# Designing a minibinder against a DUF86 domain-containing protein

The target is a DUF86 domain-containing protein. Its site is a mostly helical surface, where small and aromatic side chains lie among charged ones, with an aromatic loop alongside. The binder has 73 residues and meets the site with its first and third helices. All structures and outcomes here are computed, not measured.

Target sequence: MTSPRERRSAREYLADMREAVHAARSFTTGVTFDEFRKNREKQYAVTHALEVIGEAAKQVPASVRDEYPDIPWRDIIGMRDRLIHGYFSINIERLWNTVRDDLPGLEERLGKK

Starting binder: SIRSTTLRRWRRYAEAAENDPDQDNPAFRAAVAALFRAAAEEVERVPEDDPERVFAIYFRLQEELERLYRREQ

Backbone model:
Amino acid sequence: MTSPRERRSAREYLADMREAVHAARSFTTGVTFDEFRKNREKQYAVTHALEVIGEAAKQVPASVRDEYPDIPWRDIIGMRDRLIHGYFSINIERLWNTVRDDLPGLEERLGKK
Amino acid sequence: SIRSTTLRRWRRYAEAAENDPDQDNPAFRAAVAALFRAAAEEVERVPEDDPERVFAIYFRLQEELERLYRREQ
């Protein structure tokens, strides 16, 4: 059972996720993969946005996560661990595919923006 | 917020680096911790309504960390 206070906090974490998803997508708007692969600044910006998404997702209570069964919570939270481990080793293709293939659906499930 | 999440994470990373049981060079541990703390101080000065600046700070932090790790090897 989720208290009203816990639900208010969860809304803030969900909003943090939406903000970071939007930021990650904005860094690749109008950008080709070849351009992204050559742009270290954008690669790091997206990487950090994904870390923020994972950290915010970690703070969402399980009871609230159950209200979003179509969101792959374990995958989103686990993605952050790889970002920590790979400070200097970025899988650029996986990073790109995450933003282009996975984040649009996540943004939709979190609410329109 | 992106700002507050970043601050919390980087302060934790500084502490973890300073106390890293797998790194036996205390000067290196201190240098990594100092980089995270300096970056966190920069983020503290970022306005809540301008979170885009956090990403620029992150980029510079990563470049500094890469330089430090290459030198240690």

Each round mutates the incumbent, the best binder so far, and is judged against it.

## The rim of helix 3 and the tip of helix 1

Round 1 makes E63L in helix 3, where Glu63 forms a salt bridge with target Arg40. With this mutation, the binder is predicted to bind better. Leu63 only grazes Arg40, so the bridge seems dispensable, perhaps because the binder's Glu66 pairs with the same arginine. E63L is carried forward.

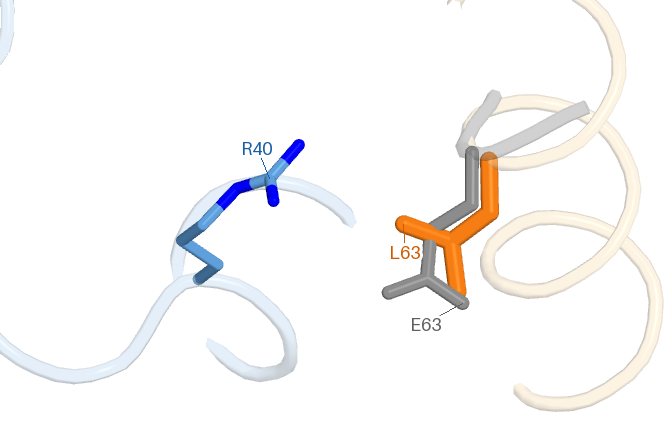
E63L beside target Arg40, with the old side chain gray, the new one orange and target residues blue. Throughout, dashed lines are the polar contacts of just the one model drawn; the text counts only contacts that most of the models share.

Round 2 tries E66Y. Glu66 pairs with target Arg40, hydrogen-bonds to target Tyr44 and rests against target Phe88. The mutation leaves a much weaker predicted binder, and it is dropped. No reliable bound arrangement emerges, plausibly because a bulky, neutral ring cannot stand in for the carboxylate.

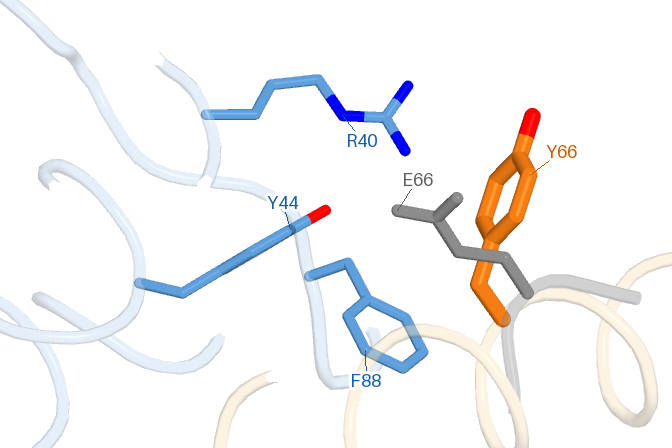
E66Y with target Arg40, Tyr44 and Phe88.

Round 3 combines I2F and V54T. Ile2, in helix 1, lies against target Glu19 and Ala20, with a backbone hydrogen bond to Glu19, while Val54 in helix 3 brushes target His48. As modeled, the pair severely impairs binding and is discarded. The binder cannot be placed with confidence; the larger ring, the new hydroxyl or both could be responsible.

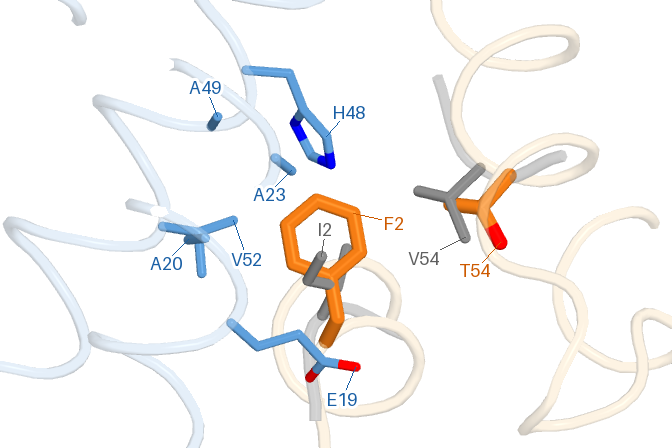
I2F and V54T with target Glu19, Ala20, Ala23, His48, Ala49 and Val52.

## Helix 3 along Tyr44 and His48 of the target

Round 4 makes Q62R, where Gln62 leans on target Tyr44. If this change is made, the binder is expected to bind worse, so Gln62 stays. Arg62 keeps that contact and adds a hydrogen bond to the backbone of target Tyr87, but the binder's Arg9 now sits near target Arg80. Repulsion there may outweigh the new bond.

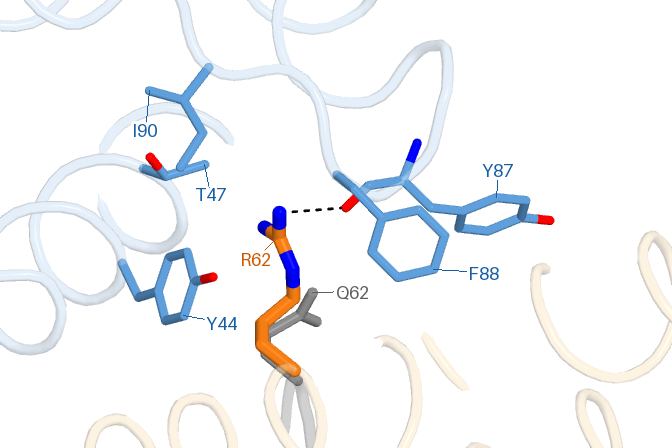
Q62R with target Tyr44, Tyr87 and Phe88.

Round 5 pairs W10I with E66L. Trp10, in helix 1, covers target His48, and Glu66 engages target Arg40, Tyr44 and Phe88. Together the mutations leave a far weaker predicted binder, and neither is kept. The complex has no dependable geometry. Losing the carboxylate again could suffice, so the effect of W10I remains unknown.

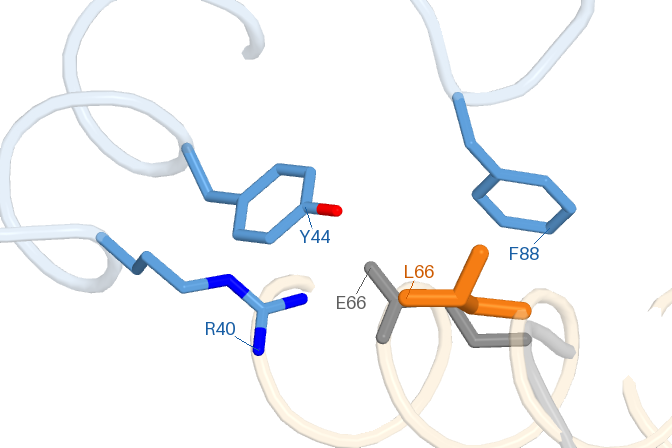
E66L, with the variant laid onto the earlier design's pose, beside target Arg40, Tyr44 and Phe88.

Round 6 makes F55L and E66D. Phe55 sits in a pocket of target Ala23, Phe27, Ala45, His48 and Ala49, while Glu66 reaches target Arg40, Tyr44 and Phe88. The modeled effect is a large loss of binding, and the incumbent stands. No trustworthy pose is found. Both side chains shrink, which may loosen helix 3 at separate points.

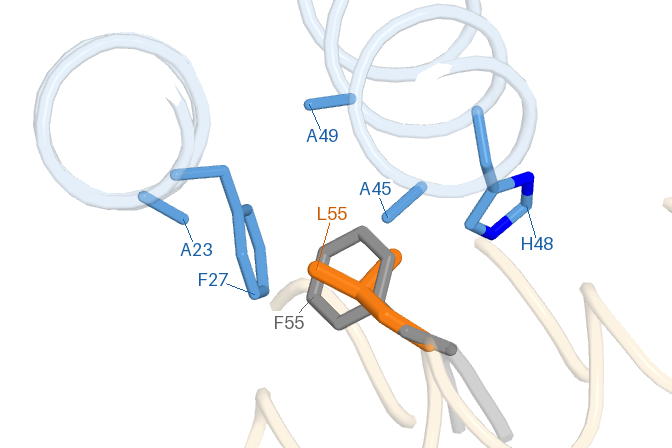
F55L with target Ala23, Phe27, Ala45, His48 and Ala49.

## Helix 1 over Glu51 and Glu55 of the target

Round 7 combines R9F and Y13Q in helix 1. Arg9 forms a salt bridge with target Glu55 but lies close to target Lys58, and Tyr13 just reaches target Glu51. With both changes, the binder is predicted to bind far better. Phe9 lies across Glu51 and Glu55, and Gln13 has no lasting contact. The binder's Thr5 leaves Glu55 and hydrogen-bonds to target Asp16, while its Tyr58 gains packing and a hydrogen bond with Glu51.

Glutamate has a nonpolar stem that a ring can cover, and removing the arginine probably relieves repulsion. The credit cannot be divided, and both mutations join the incumbent.

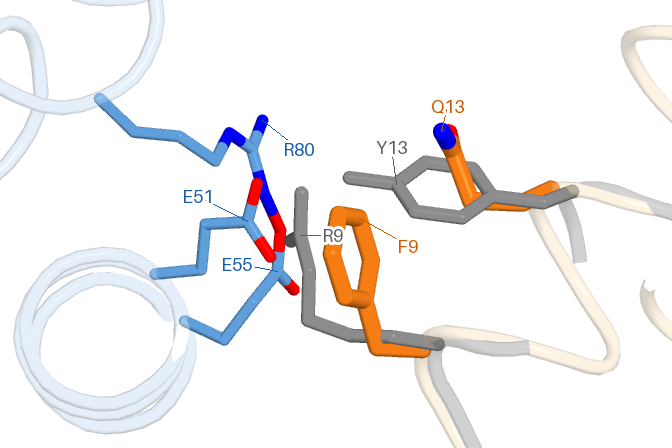
R9F and Y13Q with target Glu51, Glu55 and Arg80.

## The middle and end of helix 3

Round 8 tries P51I and F59M. Pro51 skims target Glu19, and Phe59 spans target Arg40, Glu41 and Tyr44. The pair leaves a much weaker binder by prediction and is set aside. Ile51 stays peripheral, while Met59 loses Arg40. New contacts elsewhere, including binder Phe9 with target Ile84, do not compensate. The missing ring may matter, though replacing proline could also alter the start of the helix.

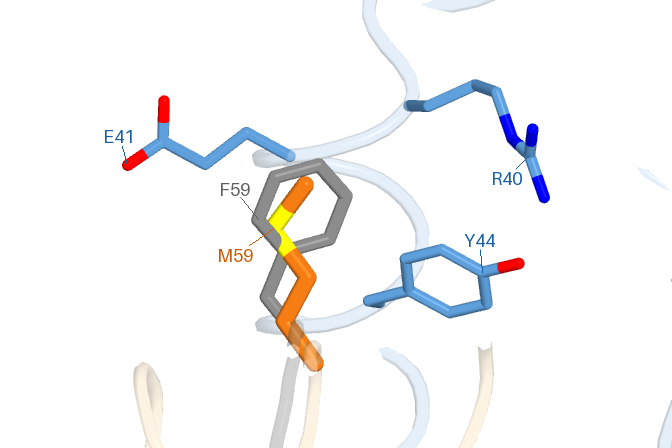
F59M with target Arg40, Glu41 and Tyr44.

Round 9 makes F59H and Q62Y. Both original residues touch target Tyr44, and Phe59 also meets target Arg40 and Glu41. In the model, binding suffers greatly, and both are rejected. Tyr62 keeps Tyr44, but His59, like methionine, loses Arg40. This suggests that phenylalanine's broad nonpolar face is useful, although Tyr62 may share the blame.

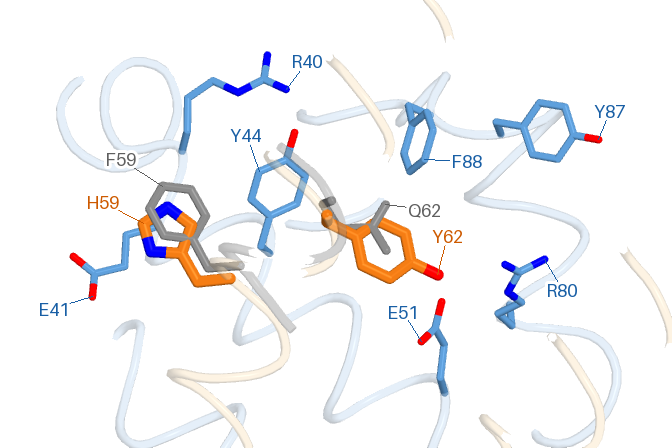
F59H and Q62Y with target Arg40, Glu41, Tyr44, Tyr87 and Phe88.

Round 10 tests E66D alone. In this incumbent, Glu66 pairs with target Arg40 and touches target Phe88. If it is shortened, the binder is expected to bind worse, so glutamate remains. Asp66 still meets Phe88 but loses the salt bridge, and binder Leu65 slips off Phe88. The position appears to need reach as well as charge.

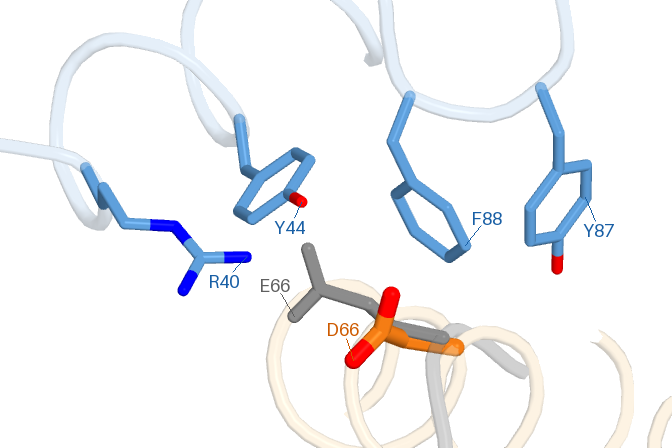
E66D with target Arg40, Tyr44, Tyr87 and Phe88.

## The pocket around Phe27 of the target

Round 11 combines T5F and F55L. Thr5 hydrogen-bonds to target Asp16 and touches target Val52, while Phe55 fills its pocket. These mutations leave a far weaker predicted binder and are dropped. The pose shifts: Phe5 meets target Ala20, His48 and Val52, and Leu55 leaves the pocket for target Tyr44. The binder's Ile2, Arg12 and Tyr58 lose their links to target Val52, Glu55 and Glu51, respectively. Either mutation could drive the movement.

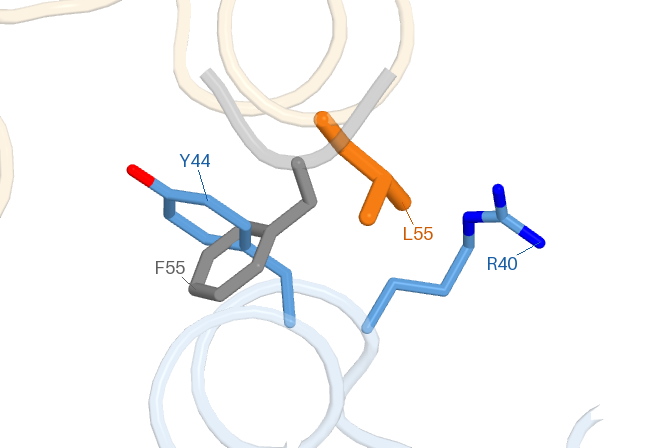
F55L, with the old binder laid onto the new pose, beside target Arg40 and Tyr44.

Round 12 makes D20N and F55Y. Asp20 is in a binder loop with no persistent target contact, and Phe55 occupies the pocket. Modeling indicates sharply impaired binding, so neither is kept. Asn20 also stays clear of the target, while Tyr55 retains most of the pocket but loses target Ala23. A hydroxyl in largely nonpolar surroundings is the likelier cause, though it is not tested alone.

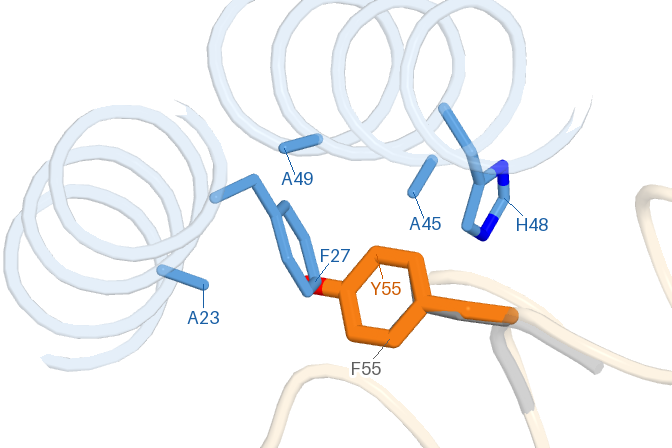
F55Y with target Ala23, Phe27, Ala45, His48 and Ala49.

Round 13 pairs R12A with F55A, changing both Arg12, which forms a salt bridge from helix 1 to target Glu55, and the pocket phenylalanine. With these mutations, the binder is predicted to bind worse, and the incumbent holds. Ala12 loses contact, and Ala55 reaches only target Phe27 and Ala45. The binder's Pro51, Glu52 and Val54 now meet target Ala23, Phe27 and His48, respectively. This closer approach may explain why the loss is milder than in the leucine and tyrosine variants.

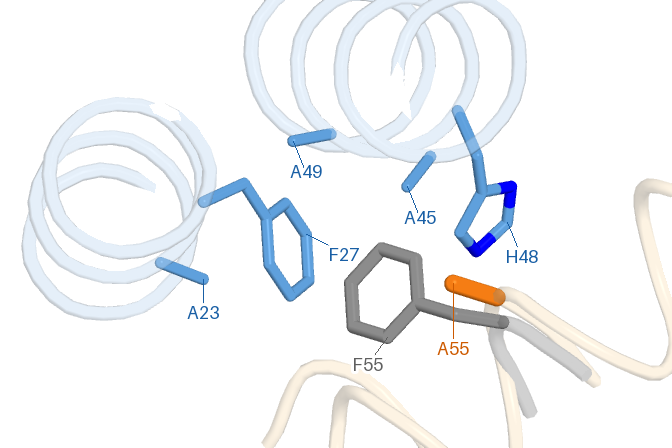
F55A with target Ala23, Phe27, Ala45, His48 and Ala49.

## Around Glu55 and Arg40 of the target

Round 14 makes R12Q, at the arginine paired with target Glu55. It leaves an about equally good predicted binder and is not adopted. Gln12 hardly reaches Glu55, suggesting that this bridge adds little and that position 55 accounts for most of the previous round's loss.

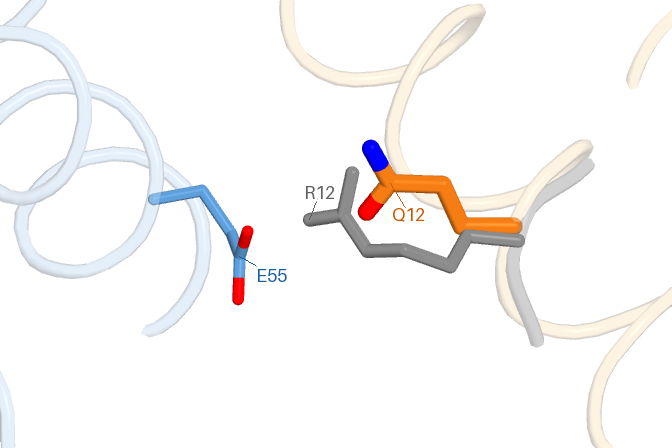
R12Q beside target Glu55.

Round 15 tries L63H, where Leu63 grazes target Arg40. The modeled change impairs binding, so leucine stays. His63 brushes Arg40 and target Tyr44, and binder Tyr58 loses its hydrogen bond to target Glu51. These marginal contacts explain little, but leucine's advantage over both glutamate and histidine may reflect its nonpolar character or its suitability for a helix.

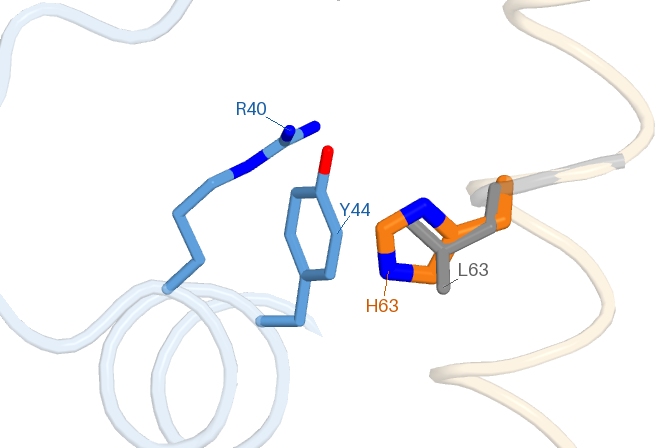
L63H with target Arg40 and Tyr44.

Round 16 combines F9I and Q62M. Phe9 covers target Glu51 and Glu55, and Gln62 lies against target Tyr44. If both are made, the binder is expected to bind better. Ile9 keeps both glutamates and adds target Val52, while Met62 stays on Tyr44. The binder's Thr5 and Arg8 gain packing against Glu55, and Phe36 in its second helix meets target Tyr87, although its Tyr58 lets go of Glu51. Better nonpolar fit is a plausible reason, with neither mutation isolated. Both are carried forward.

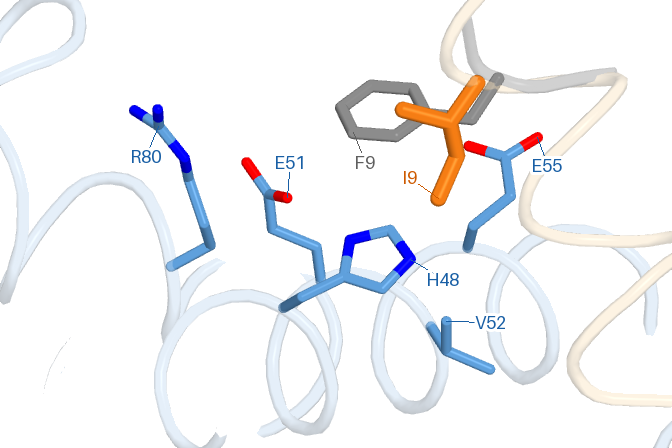
F9I with target His48, Glu51, Val52, Glu55 and Arg80.

Round 17 makes R12Q and E15D in helix 1. Arg12 pairs with target Glu55 but is also near target Lys58, and Glu15 has no regular partner on the target. The pair leaves predicted binding about the same, and the incumbent is retained. Gln12 skims Glu55, Asp15 remains unengaged, and binder Arg8 picks up target Gln59. Losing an attraction and a repulsion together may roughly cancel.

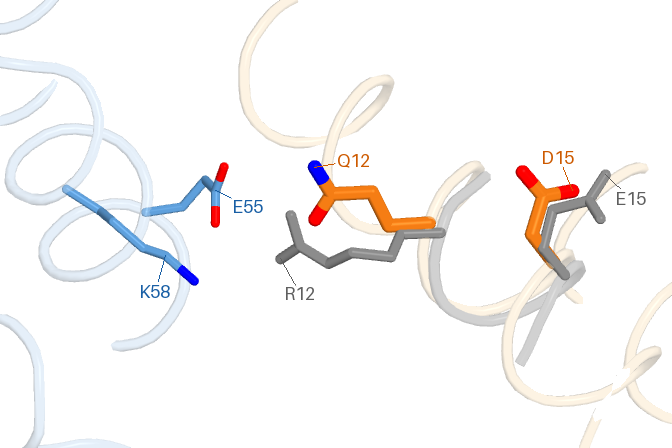
R12Q and E15D with target Glu55 and Lys58.

Round 18 tries R12W and F59E. Arg12 lies by target Glu55 and Lys58, and Phe59 covers target Arg40, Glu41 and Tyr44. As modeled, binding is greatly impaired, and both are discarded. Trp12 finds no stable contact, and Glu59 touches only Glu41, a like charge. A new hydrogen bond from binder Arg8 to target Gln59 does not make up for this. Since position 12 tolerates glutamine, lost packing and repulsion at 59 are the likelier causes.

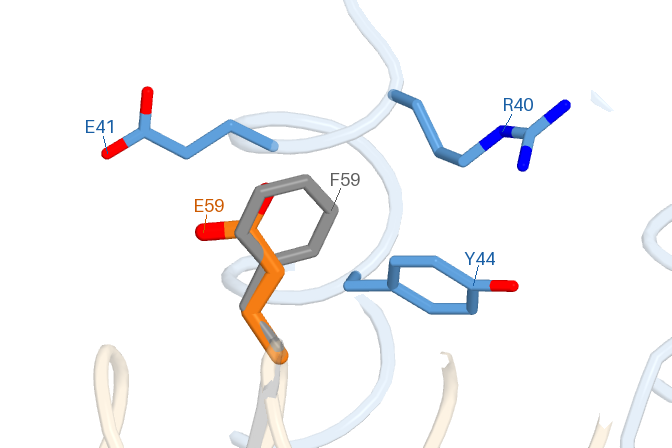
F59E with target Arg40, Glu41 and Tyr44.

## The whole interface

The best design is the incumbent from round 16, carrying R9I, Y13Q, Q62M and E63L relative to the start. It is predicted to bind far better than the starting binder, with a confidently modeled interface.

Final binder: SIRSTTLRIWRRQAEAAENDPDQDNPAFRAAVAALFRAAAEEVERVPEDDPERVFAIYFRLMLELERLYRREQ

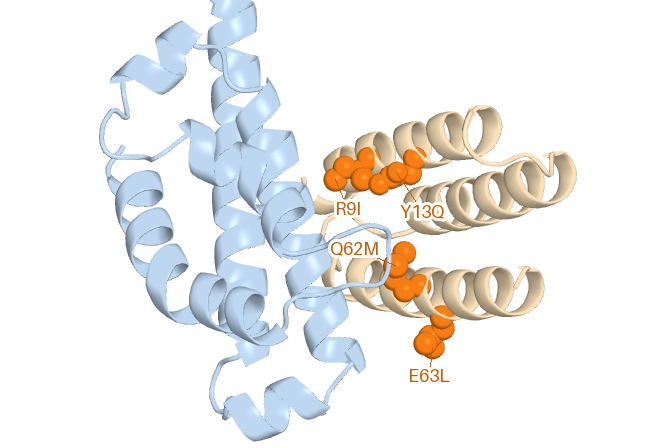
The final complex, with the target pale blue, the binder pale orange and side chains that differ from the start as orange spheres.

On helix 3, the predictions favor phenylalanine at 55, in the pocket by target Phe27, and at 59, across target Arg40, Glu41 and Tyr44. Every variant replacing either fares worse, though each carries a second mutation. The most direct evidence favors glutamate at 66, long enough to reach Arg40. Methionine at 62 and leucine at 63 suit this helix, while binder Leu65 and Tyr69 cover target Tyr87 and Phe88.

On helix 1, the predictions favor a nonpolar residue at 9, over target Glu51, Val52 and Glu55, accompanied by glutamine at 13. The best design also retains Ile2, Thr5, Thr6 and Trp10 along target Asp16, Glu19, His48 and Val52. Position 12 accepts arginine or glutamine.

The predictions argue against a shorter or neutral residue at 66, arginine at 62, histidine at 63 and, less directly, a hydroxyl at 55, an acid at 59 or bulky rings at 2 and 5. Despite its many charges, this site appears to favor well-fitted nonpolar side chains, with the salt bridge from binder Glu66 the one most worth keeping.